Interviewer: Before any substitution, what chemical problem does this site pose? The target is a TrkA-N domain-containing protein from Natrialbaceae, perhaps one domain of it, and the binder is a 68-residue minibinder.
Target sequence: MEDARTTDLTDHVLLLGTSELTTIIADELESTTPFLIVANDGAQSIDLESSAPVLTGDPGSRETLERAGIHDAAAAIAAAESDARDAMSVLTARKTNPSIRIAAAASNDENVAKLERAGADVVISPNTLGGHLLVKSALTGASAEAVMDGFLETD
Starting binder sequence: SEARRRELLAQARAVLGPRGPEALDRIRATDDPLERNEISVEIFSILMDAVPDIQLAFEIGQAWKAQV

Predicted structure:
């Protein structure tokens, strides 16, 4: 099979699919790590900086992931608008590159185990995490920073 | 194998009922690849919720989609 890459990036992070979480993730990576957003609609559904690198294509497609340089990527993050889209992306990413690190966001806690089974190494449920932080904050009177610092110490 | 494909399609019929054929008709009716993808994701969501083994759910979905 010939190399089907269309990007020059190496050691980059693949952002598979888009959601409101995607802009937050891209902002975190912007100053530290090369990244590439892979989205079927070219990420037109979300508000990105004009310089953000995007590859138009289905992140659930092996052909698209190979064009995105998945074999040279450092990691992949699946944080699309639905857990079904994330599952398709994770399944395809793992089948395409058995060794890549894959993190996924789960909108529904019920799907954490399914996303792990699909091949994600780490699954984070942002809503559940946020709910836990809110409850701890409300019950202790601590600032969000103090609650987050304590949470990270215990996890 | 053809036997495996028939098995997967039988499971698709059991899980999806009339939603399977109706979704295939919707896919056939549009030339917009983004719309076809959305319909496919709708079906995979149903399969993912109903079929505990995510690898099997994905295989069922692939067999189902190959009918178009």

Designer: The site is mixed. One target helix offers small or greasy residues, Ala84, Ala87, Met88 and Leu91, but Asp83 and Arg85 sit among them. Asn111, Lys114, Arg117 and Ala118 lie on other helical surface, and the loops add polar Asn40, Asp41 and Asp58. A binder needs greasy side chains for the shallow strip without burying charge badly. The starting binder approaches with helices 3 and 4: its Phe44 meets the target's Met88, its Phe58 meets Leu91, and its Met48 lies among Asp83, Ala84, Ala87, Asn111 and Lys114.

Interviewer: How firm is the evidence?

Designer: Every structure and every verdict on binding here is computed; none comes from an experiment. The starting design is the first template, and a substitution joins the template only if it scores above it.

Interviewer: Trial 1 is A14R, on helix 1 of the binder. A small side chain becomes a long, positively charged one. What happens?

Designer: The predicted effect is neutral, so the template stays as it is. Neither Ala14 nor Arg14 has a steady contact with the target. The likely reason is simply that this position lies away from the interface, so the new charge has nothing there to act on.

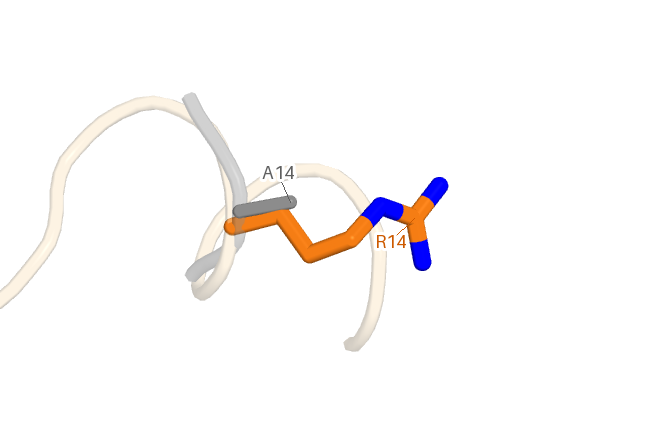
Close-up of A14R, with the old side chain in gray and the new one in orange; no target residue, which would be blue, is close enough to be drawn. Only one of the repeated predictions is pictured each time, with dashes for its possible hydrogen bonds; only those that persist from model to model count as bonds in the text.

Interviewer: Trial 2 is V51A, in the loop between helices 3 and 4. Does trimming a greasy side chain matter there?

Designer: It comes out behind in the prediction, and Val51 stays. Both Val51 and Ala51 make only slight contact with the target's Lys114, so the contacts don't separate them. The smaller greasy surface of alanine may be the cost, but that is an inference.

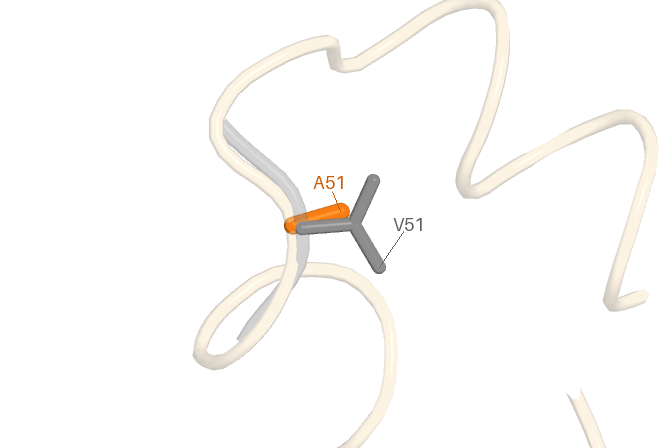
Close-up of V51A; no target residue is close enough to be drawn.

Interviewer: Trial 3 is I54V, on helix 4. That removes a single carbon from a greasy side chain.

Designer: A predicted loss, so the template keeps Ile54. Ile54 rests against the target's Arg117 and Ala118. Val54 keeps both and adds Lys114, so counting neighbors would point the wrong way. Perhaps the smaller side chain fills the greasy space less well, though the contacts don't show it.

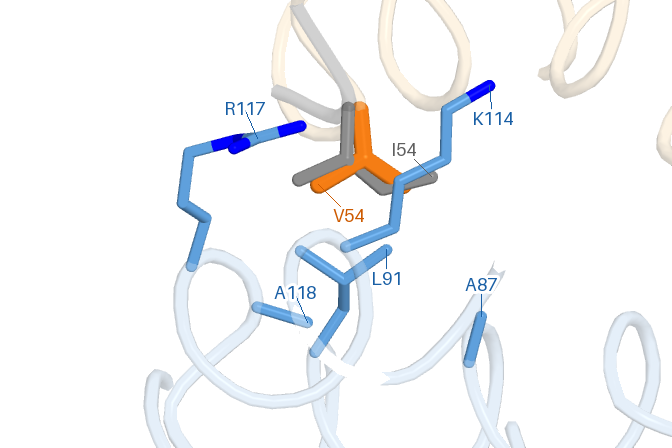
Close-up of I54V, with target residues Ala87, Leu91, Lys114, Arg117 and Ala118 drawn.

Interviewer: Trial 4 is G61Y, further along helix 4. Glycine has no side chain at all, and tyrosine brings a large aromatic one.

Designer: This scores above the template, so Tyr61 is carried forward. Gly61 has no steady contact with the target, whereas Tyr61 lies against its Met88. An aromatic ring beside a greasy methionine is a favorable pairing, which probably explains the gain. Elsewhere, the binder's Asn37 also picks up contact with the target's Asn40.

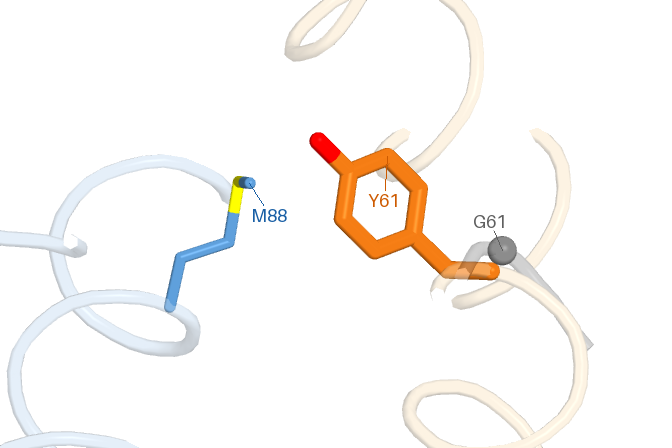
Close-up of G61Y, with target residue Met88 drawn.

Interviewer: Trial 5 puts S40A into the template that now carries Tyr61. Serine to alanine on helix 3 loses only a hydroxyl.

Designer: Even so, the predicted effect is strongly negative, and Ser40 stays. Neither side chain has a steady contact with the target. Around them, the binder's Met48 loses the target's Ala87 and Asn111, while Phe44 gains Ala87 and Ile54 gains Lys114. Those mixed shifts don't explain so large a drop.

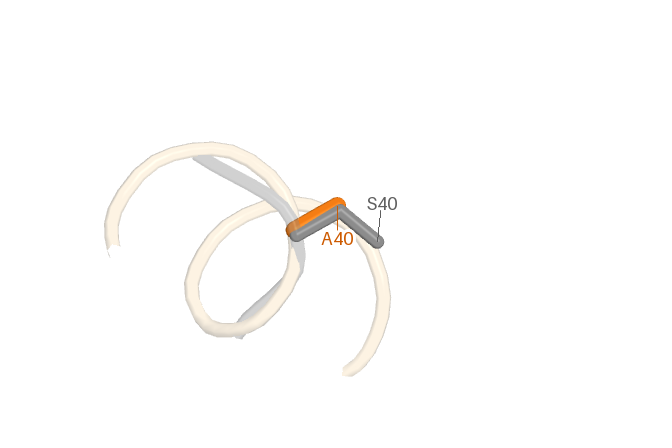
Close-up of S40A; no target residue is close enough to be drawn.

Interviewer: Trial 6 is A23G, on helix 2. Glycine makes a helix more flexible. Does that show?

Designer: Not in the prediction, which puts the two level; the template is unchanged. Neither Ala23 nor Gly23 has a steady contact with the target. Glycine often loosens a helix, but here the model registers no cost to binding.

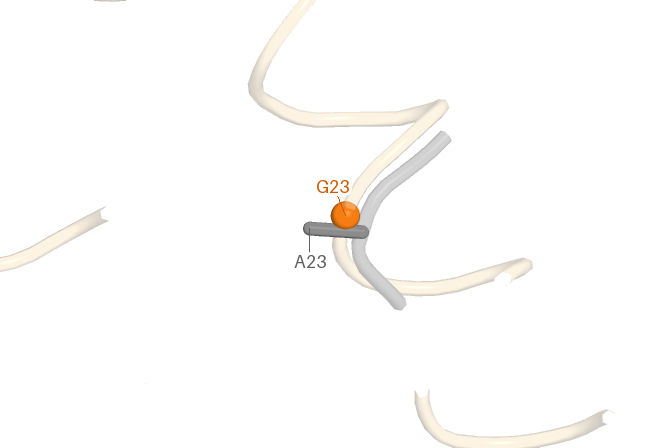
Close-up of A23G; no target residue is close enough to be drawn.

Interviewer: Trial 7 is P52S, back in the loop, where a rigid residue gives way to a small polar one.

Designer: No real change is predicted, and Pro52 remains. Pro52 lightly brushes the target's Lys114 and Arg117; Ser52 keeps only a light touch on Lys114. With so little contact to begin with, there is probably little to lose.

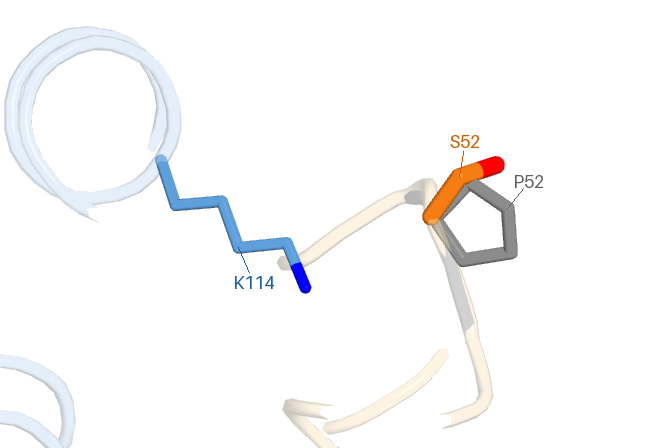
Close-up of P52S, with target residue Lys114 drawn.

Interviewer: Trial 8 is M48Q, in the middle of helix 3. The side chains are similar in length, but glutamine is polar.

Designer: By the model, the variant is about as likely to bind as the template, which keeps Met48. That is surprising, because Met48 touches the target's Asp83, Ala84, Ala87, Asn111 and Lys114, and its backbone hydrogen-bonds to Lys114. Gln48 keeps only Ala84. Nearby, Val41 gains Met88, while Phe44 gains Leu91 and loses Ala84. Those new greasy contacts may offset part of the loss.

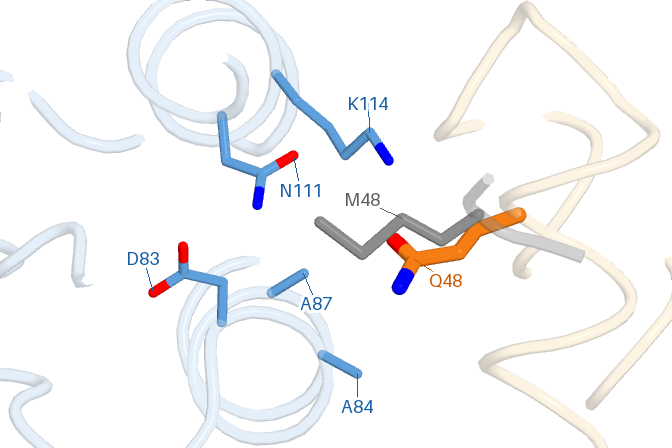
Close-up of M48Q, with target residues Asp83, Ala84, Ala87, Asn111 and Lys114 drawn.

Interviewer: Trial 9 is E38K, also on helix 3. It reverses the charge completely.

Designer: The prediction barely moves, and Glu38 stays. Glu38 forms a salt bridge with the target's Arg85. Lys38 has the same sign of charge as that arginine and makes only marginal contact with it. The salt bridge therefore seems to contribute little to the predicted binding.

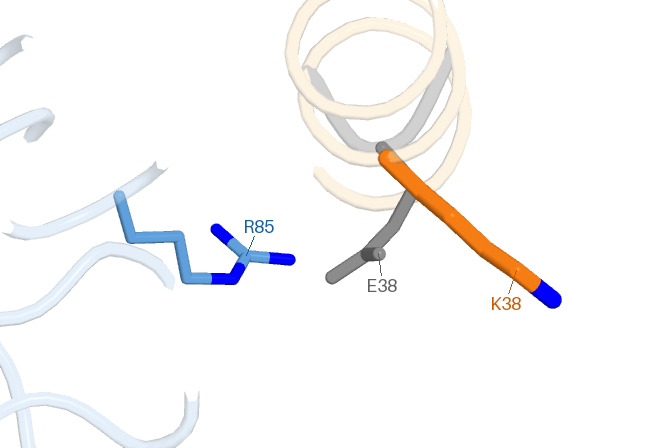
Close-up of E38K, with target residue Arg85 drawn.

Interviewer: Trial 10 is F44I, again on helix 3. Both side chains are greasy, but only phenylalanine is aromatic.

Designer: It falls far behind in the prediction, so Phe44 stays. Phe44 covers the target's Ala84 and Met88; Ile44 holds on to Met88 alone. Asn37 also loses its contact with the target's Asn40. The smaller, non-aromatic side chain probably covers the greasy strip less fully.

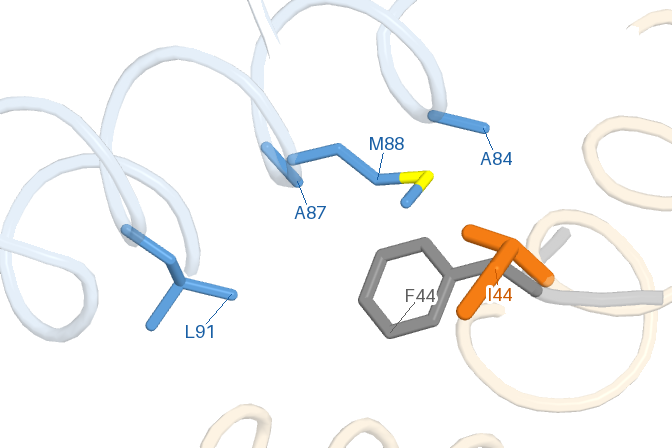
Close-up of F44I, with target residues Ala84, Ala87, Met88 and Leu91 drawn.

Interviewer: Trial 11 is E59D, on helix 4. The charge is the same and the side chain is one carbon shorter.

Designer: A large predicted loss, and Glu59 is kept. Glu59 has no steady contact with the target, and with Asp59 the model no longer settles on a reliable placement of the binder. The contacts offer no explanation for such a sharp response to a small change.

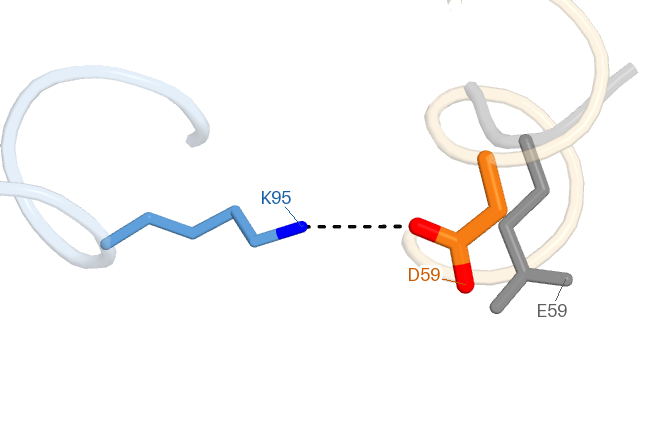
Close-up of E59D, with target residue Lys95 drawn.

Interviewer: Trial 12 returns to position 48 with M48K. Now the greasy side chain becomes a charged one.

Designer: This variant is much less likely to bind, by the model, and Met48 stays. The template's broad contacts, from Asp83 across to Lys114, give way to a complex the model cannot place with confidence. A positive charge near the target's Lys114 would be repelled, which may be the problem; neutral glutamine avoids it.

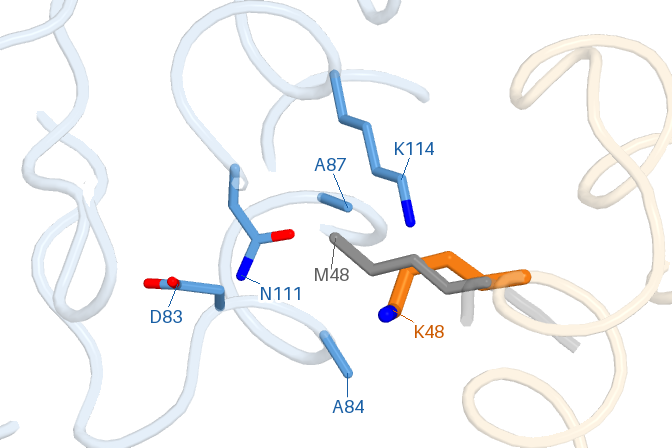
Close-up of M48K, with target residues Asp83, Ala84, Ala87, Asn111 and Lys114 drawn.

Interviewer: Trial 13 is S45K, on helix 3 beside Phe44. It also introduces a positive charge, but at a different spot.

Designer: Here the predicted effect is positive, and Lys45 joins Tyr61 in the template. Ser45 only grazes the target's Ala84, while Lys45 lies firmly against it. Phe44 also gains contact with Ala87. The longer side chain probably reaches the surface better than serine does.

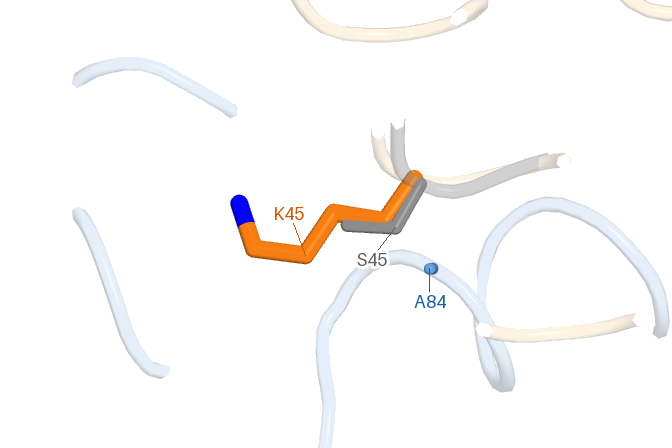
Close-up of S45K, with target residue Ala84 drawn.

Interviewer: Trial 14 is V51L, at the loop position seen earlier with alanine. This time the greasy side chain grows.

Designer: It comes out level with the template, so Val51 remains. Val51 has a faint contact with the target's Lys114; in the leucine variant, the backbone of residue 51 hydrogen-bonds to that lysine. The extra bond brings no predicted gain. Either larger greasy residue seems to serve, whereas alanine falls short.

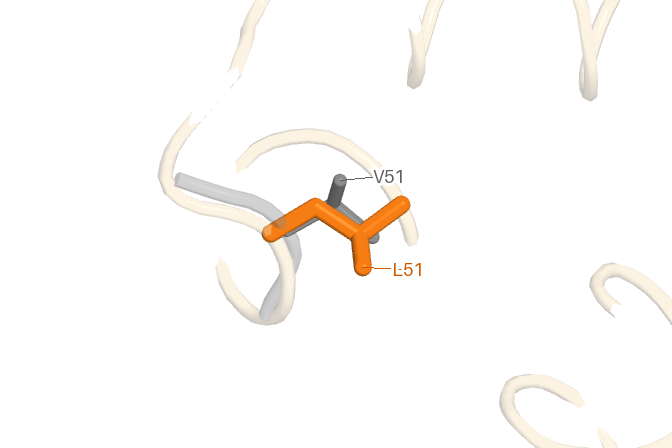
Close-up of V51L; no target residue is close enough to be drawn.

Interviewer: Trial 15 is E38R, a second charge reversal at position 38.

Designer: Again there is no meaningful shift, and Glu38 stays. In the current template Glu38 has only a weak contact with the target's Arg85, and Arg38 has much the same. Like charges should repel, but contact this slight probably gives the repulsion little weight.

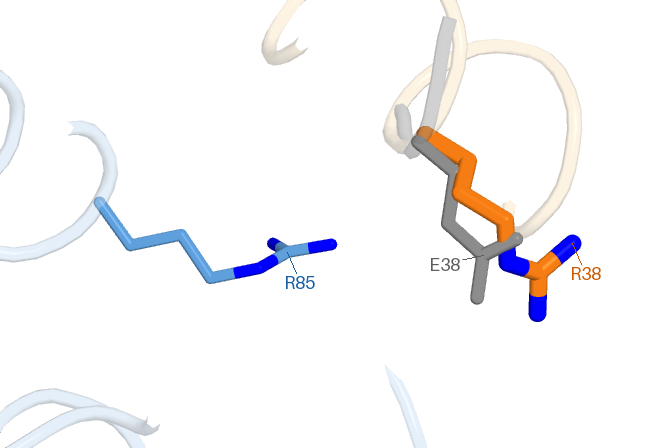
Close-up of E38R, with target residue Arg85 drawn.

Interviewer: Trial 16 is Y61V, which replaces the tyrosine on helix 4 with a small greasy residue.

Designer: It scores far below the template, which keeps Tyr61. Tyr61 rests on the target's Met88; with Val61, the model loses any dependable placement. Valine is greasy too, so the size and aromatic ring of tyrosine are the likelier reasons it suits this spot.

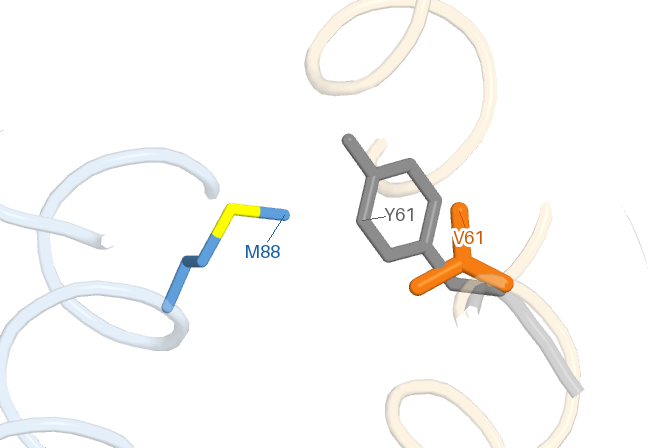
Close-up of Y61V, with target residue Met88 drawn.

Interviewer: Trial 17 is K45I, where a greasy, branched side chain replaces the lysine.

Designer: The model predicts a heavy loss, and Lys45 stays. Ile45 still touches the target's Ala84, but Phe44 loses Ala87. Contact with Ala84 is evidently not enough by itself. Lysine's length and charge may suit this exposed edge better than a purely greasy side chain.

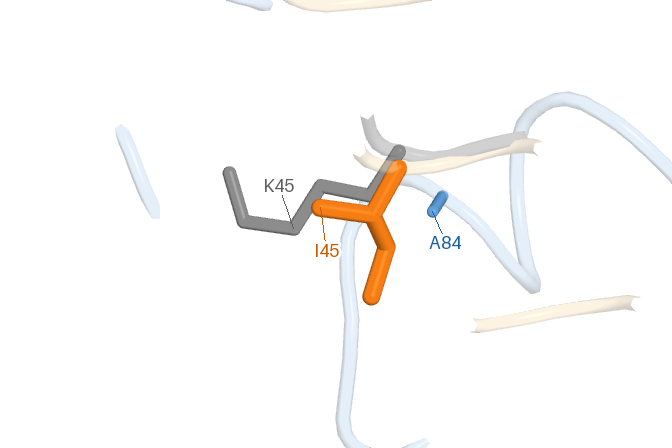
Close-up of K45I, with target residue Ala84 drawn.

Interviewer: Trial 18 is L34Q, at the start of helix 3, where a polar side chain replaces a greasy one.

Designer: The two are predicted to be equals, so Leu34 remains. Leu34 sits against the target's Asn40 and Asp41. Gln34 keeps both neighbors and adds hydrogen bonds to Asn40, including its backbone. Glutamine suits these polar loops, but its new bonds may merely repay the cost of giving up water.

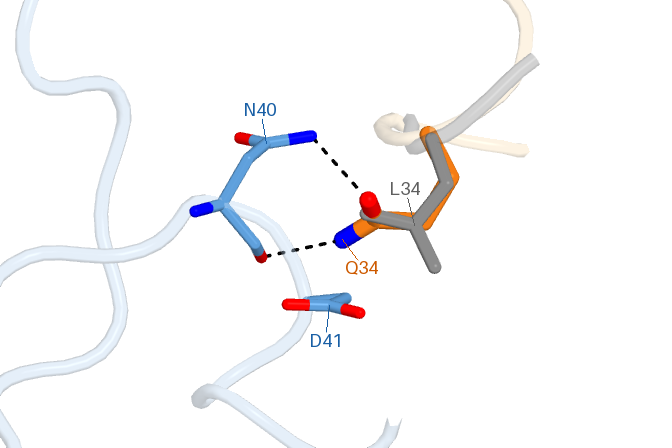
Close-up of L34Q, with target residues Asn40 and Asp41 drawn.

Interviewer: Trial 19 is P18R, on helix 2, with a long charged side chain in place of proline.

Designer: It neither gains nor loses in the prediction, and Pro18 stays. Neither residue has a steady contact with the target. Elsewhere, Gln55 gains a hydrogen bond to the target's Lys95, and Phe58 touches that lysine too, yet the verdict doesn't move.

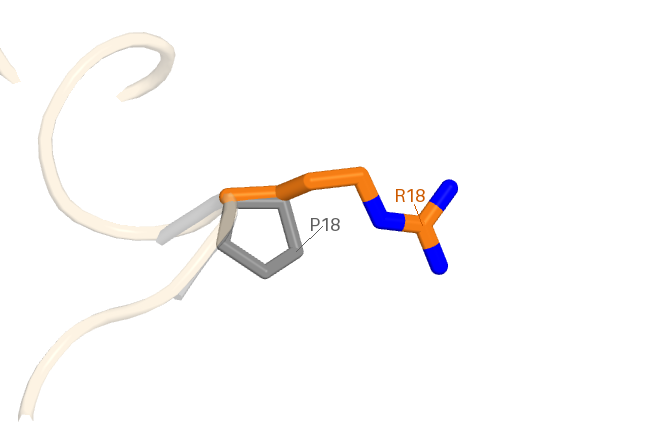
Close-up of P18R; no target residue is close enough to be drawn.

Interviewer: So which design ends up ahead?

Designer: The template with G61Y and S45K, the overall best. It is predicted to be far better than the starting design, and the model is confident of its interface. Each substitution gave a predicted gain when it was added, with S45K tested only alongside Tyr61.
Final binder sequence: SEARRRELLAQARAVLGPRGPEALDRIRATDDPLERNEISVEIFKILMDAVPDIQLAFEIYQAWKAQV

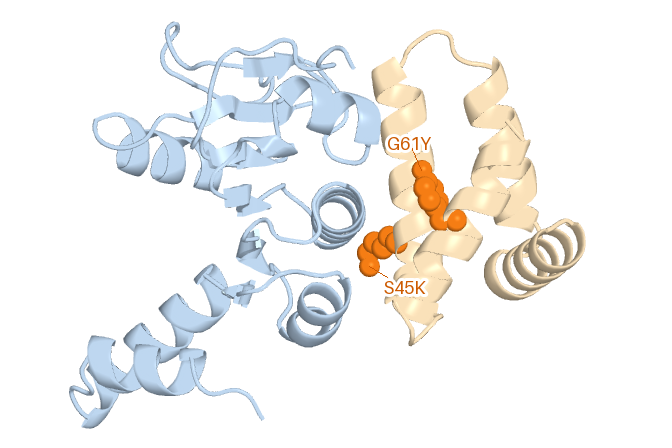
The whole final complex, with the target in pale blue, the binder in pale orange, and the side chains that differ from the start as orange spheres.

Interviewer: What does this target want from a binder?

Designer: The predictions favor large aromatic side chains over the greasy helix. Phe44 covers Ala84, Ala87 and Met88, and isoleucine is a poor substitute. Tyr61 adds cover on Met88, where valine fails. Position 45 favors lysine over both serine and isoleucine. At 48, methionine or glutamine is tolerated, but lysine is best avoided near the target's Lys114.

Interviewer: And the rest of the interface?

Designer: Position 54, beside Arg117 and Ala118, favors isoleucine over valine, and 51 favors valine or leucine over alanine. Position 34 accepts leucine or glutamine against Asn40 and Asp41. Position 38 is indifferent to charge, so a salt bridge to Arg85 is no priority. Asn37, Val41, Gln55 and Phe58 also touch the target in the final model, but no substitution tests them.

Interviewer: What deserves caution?

Designer: Ser40 and Glu59. Neither touches the target steadily, yet S40A and E59D both bring large predicted losses that the contacts leave unexplained. The predictions favor leaving them alone, and they favor judging a substitution by more than its count of neighbors: I54V gains one and still scores lower.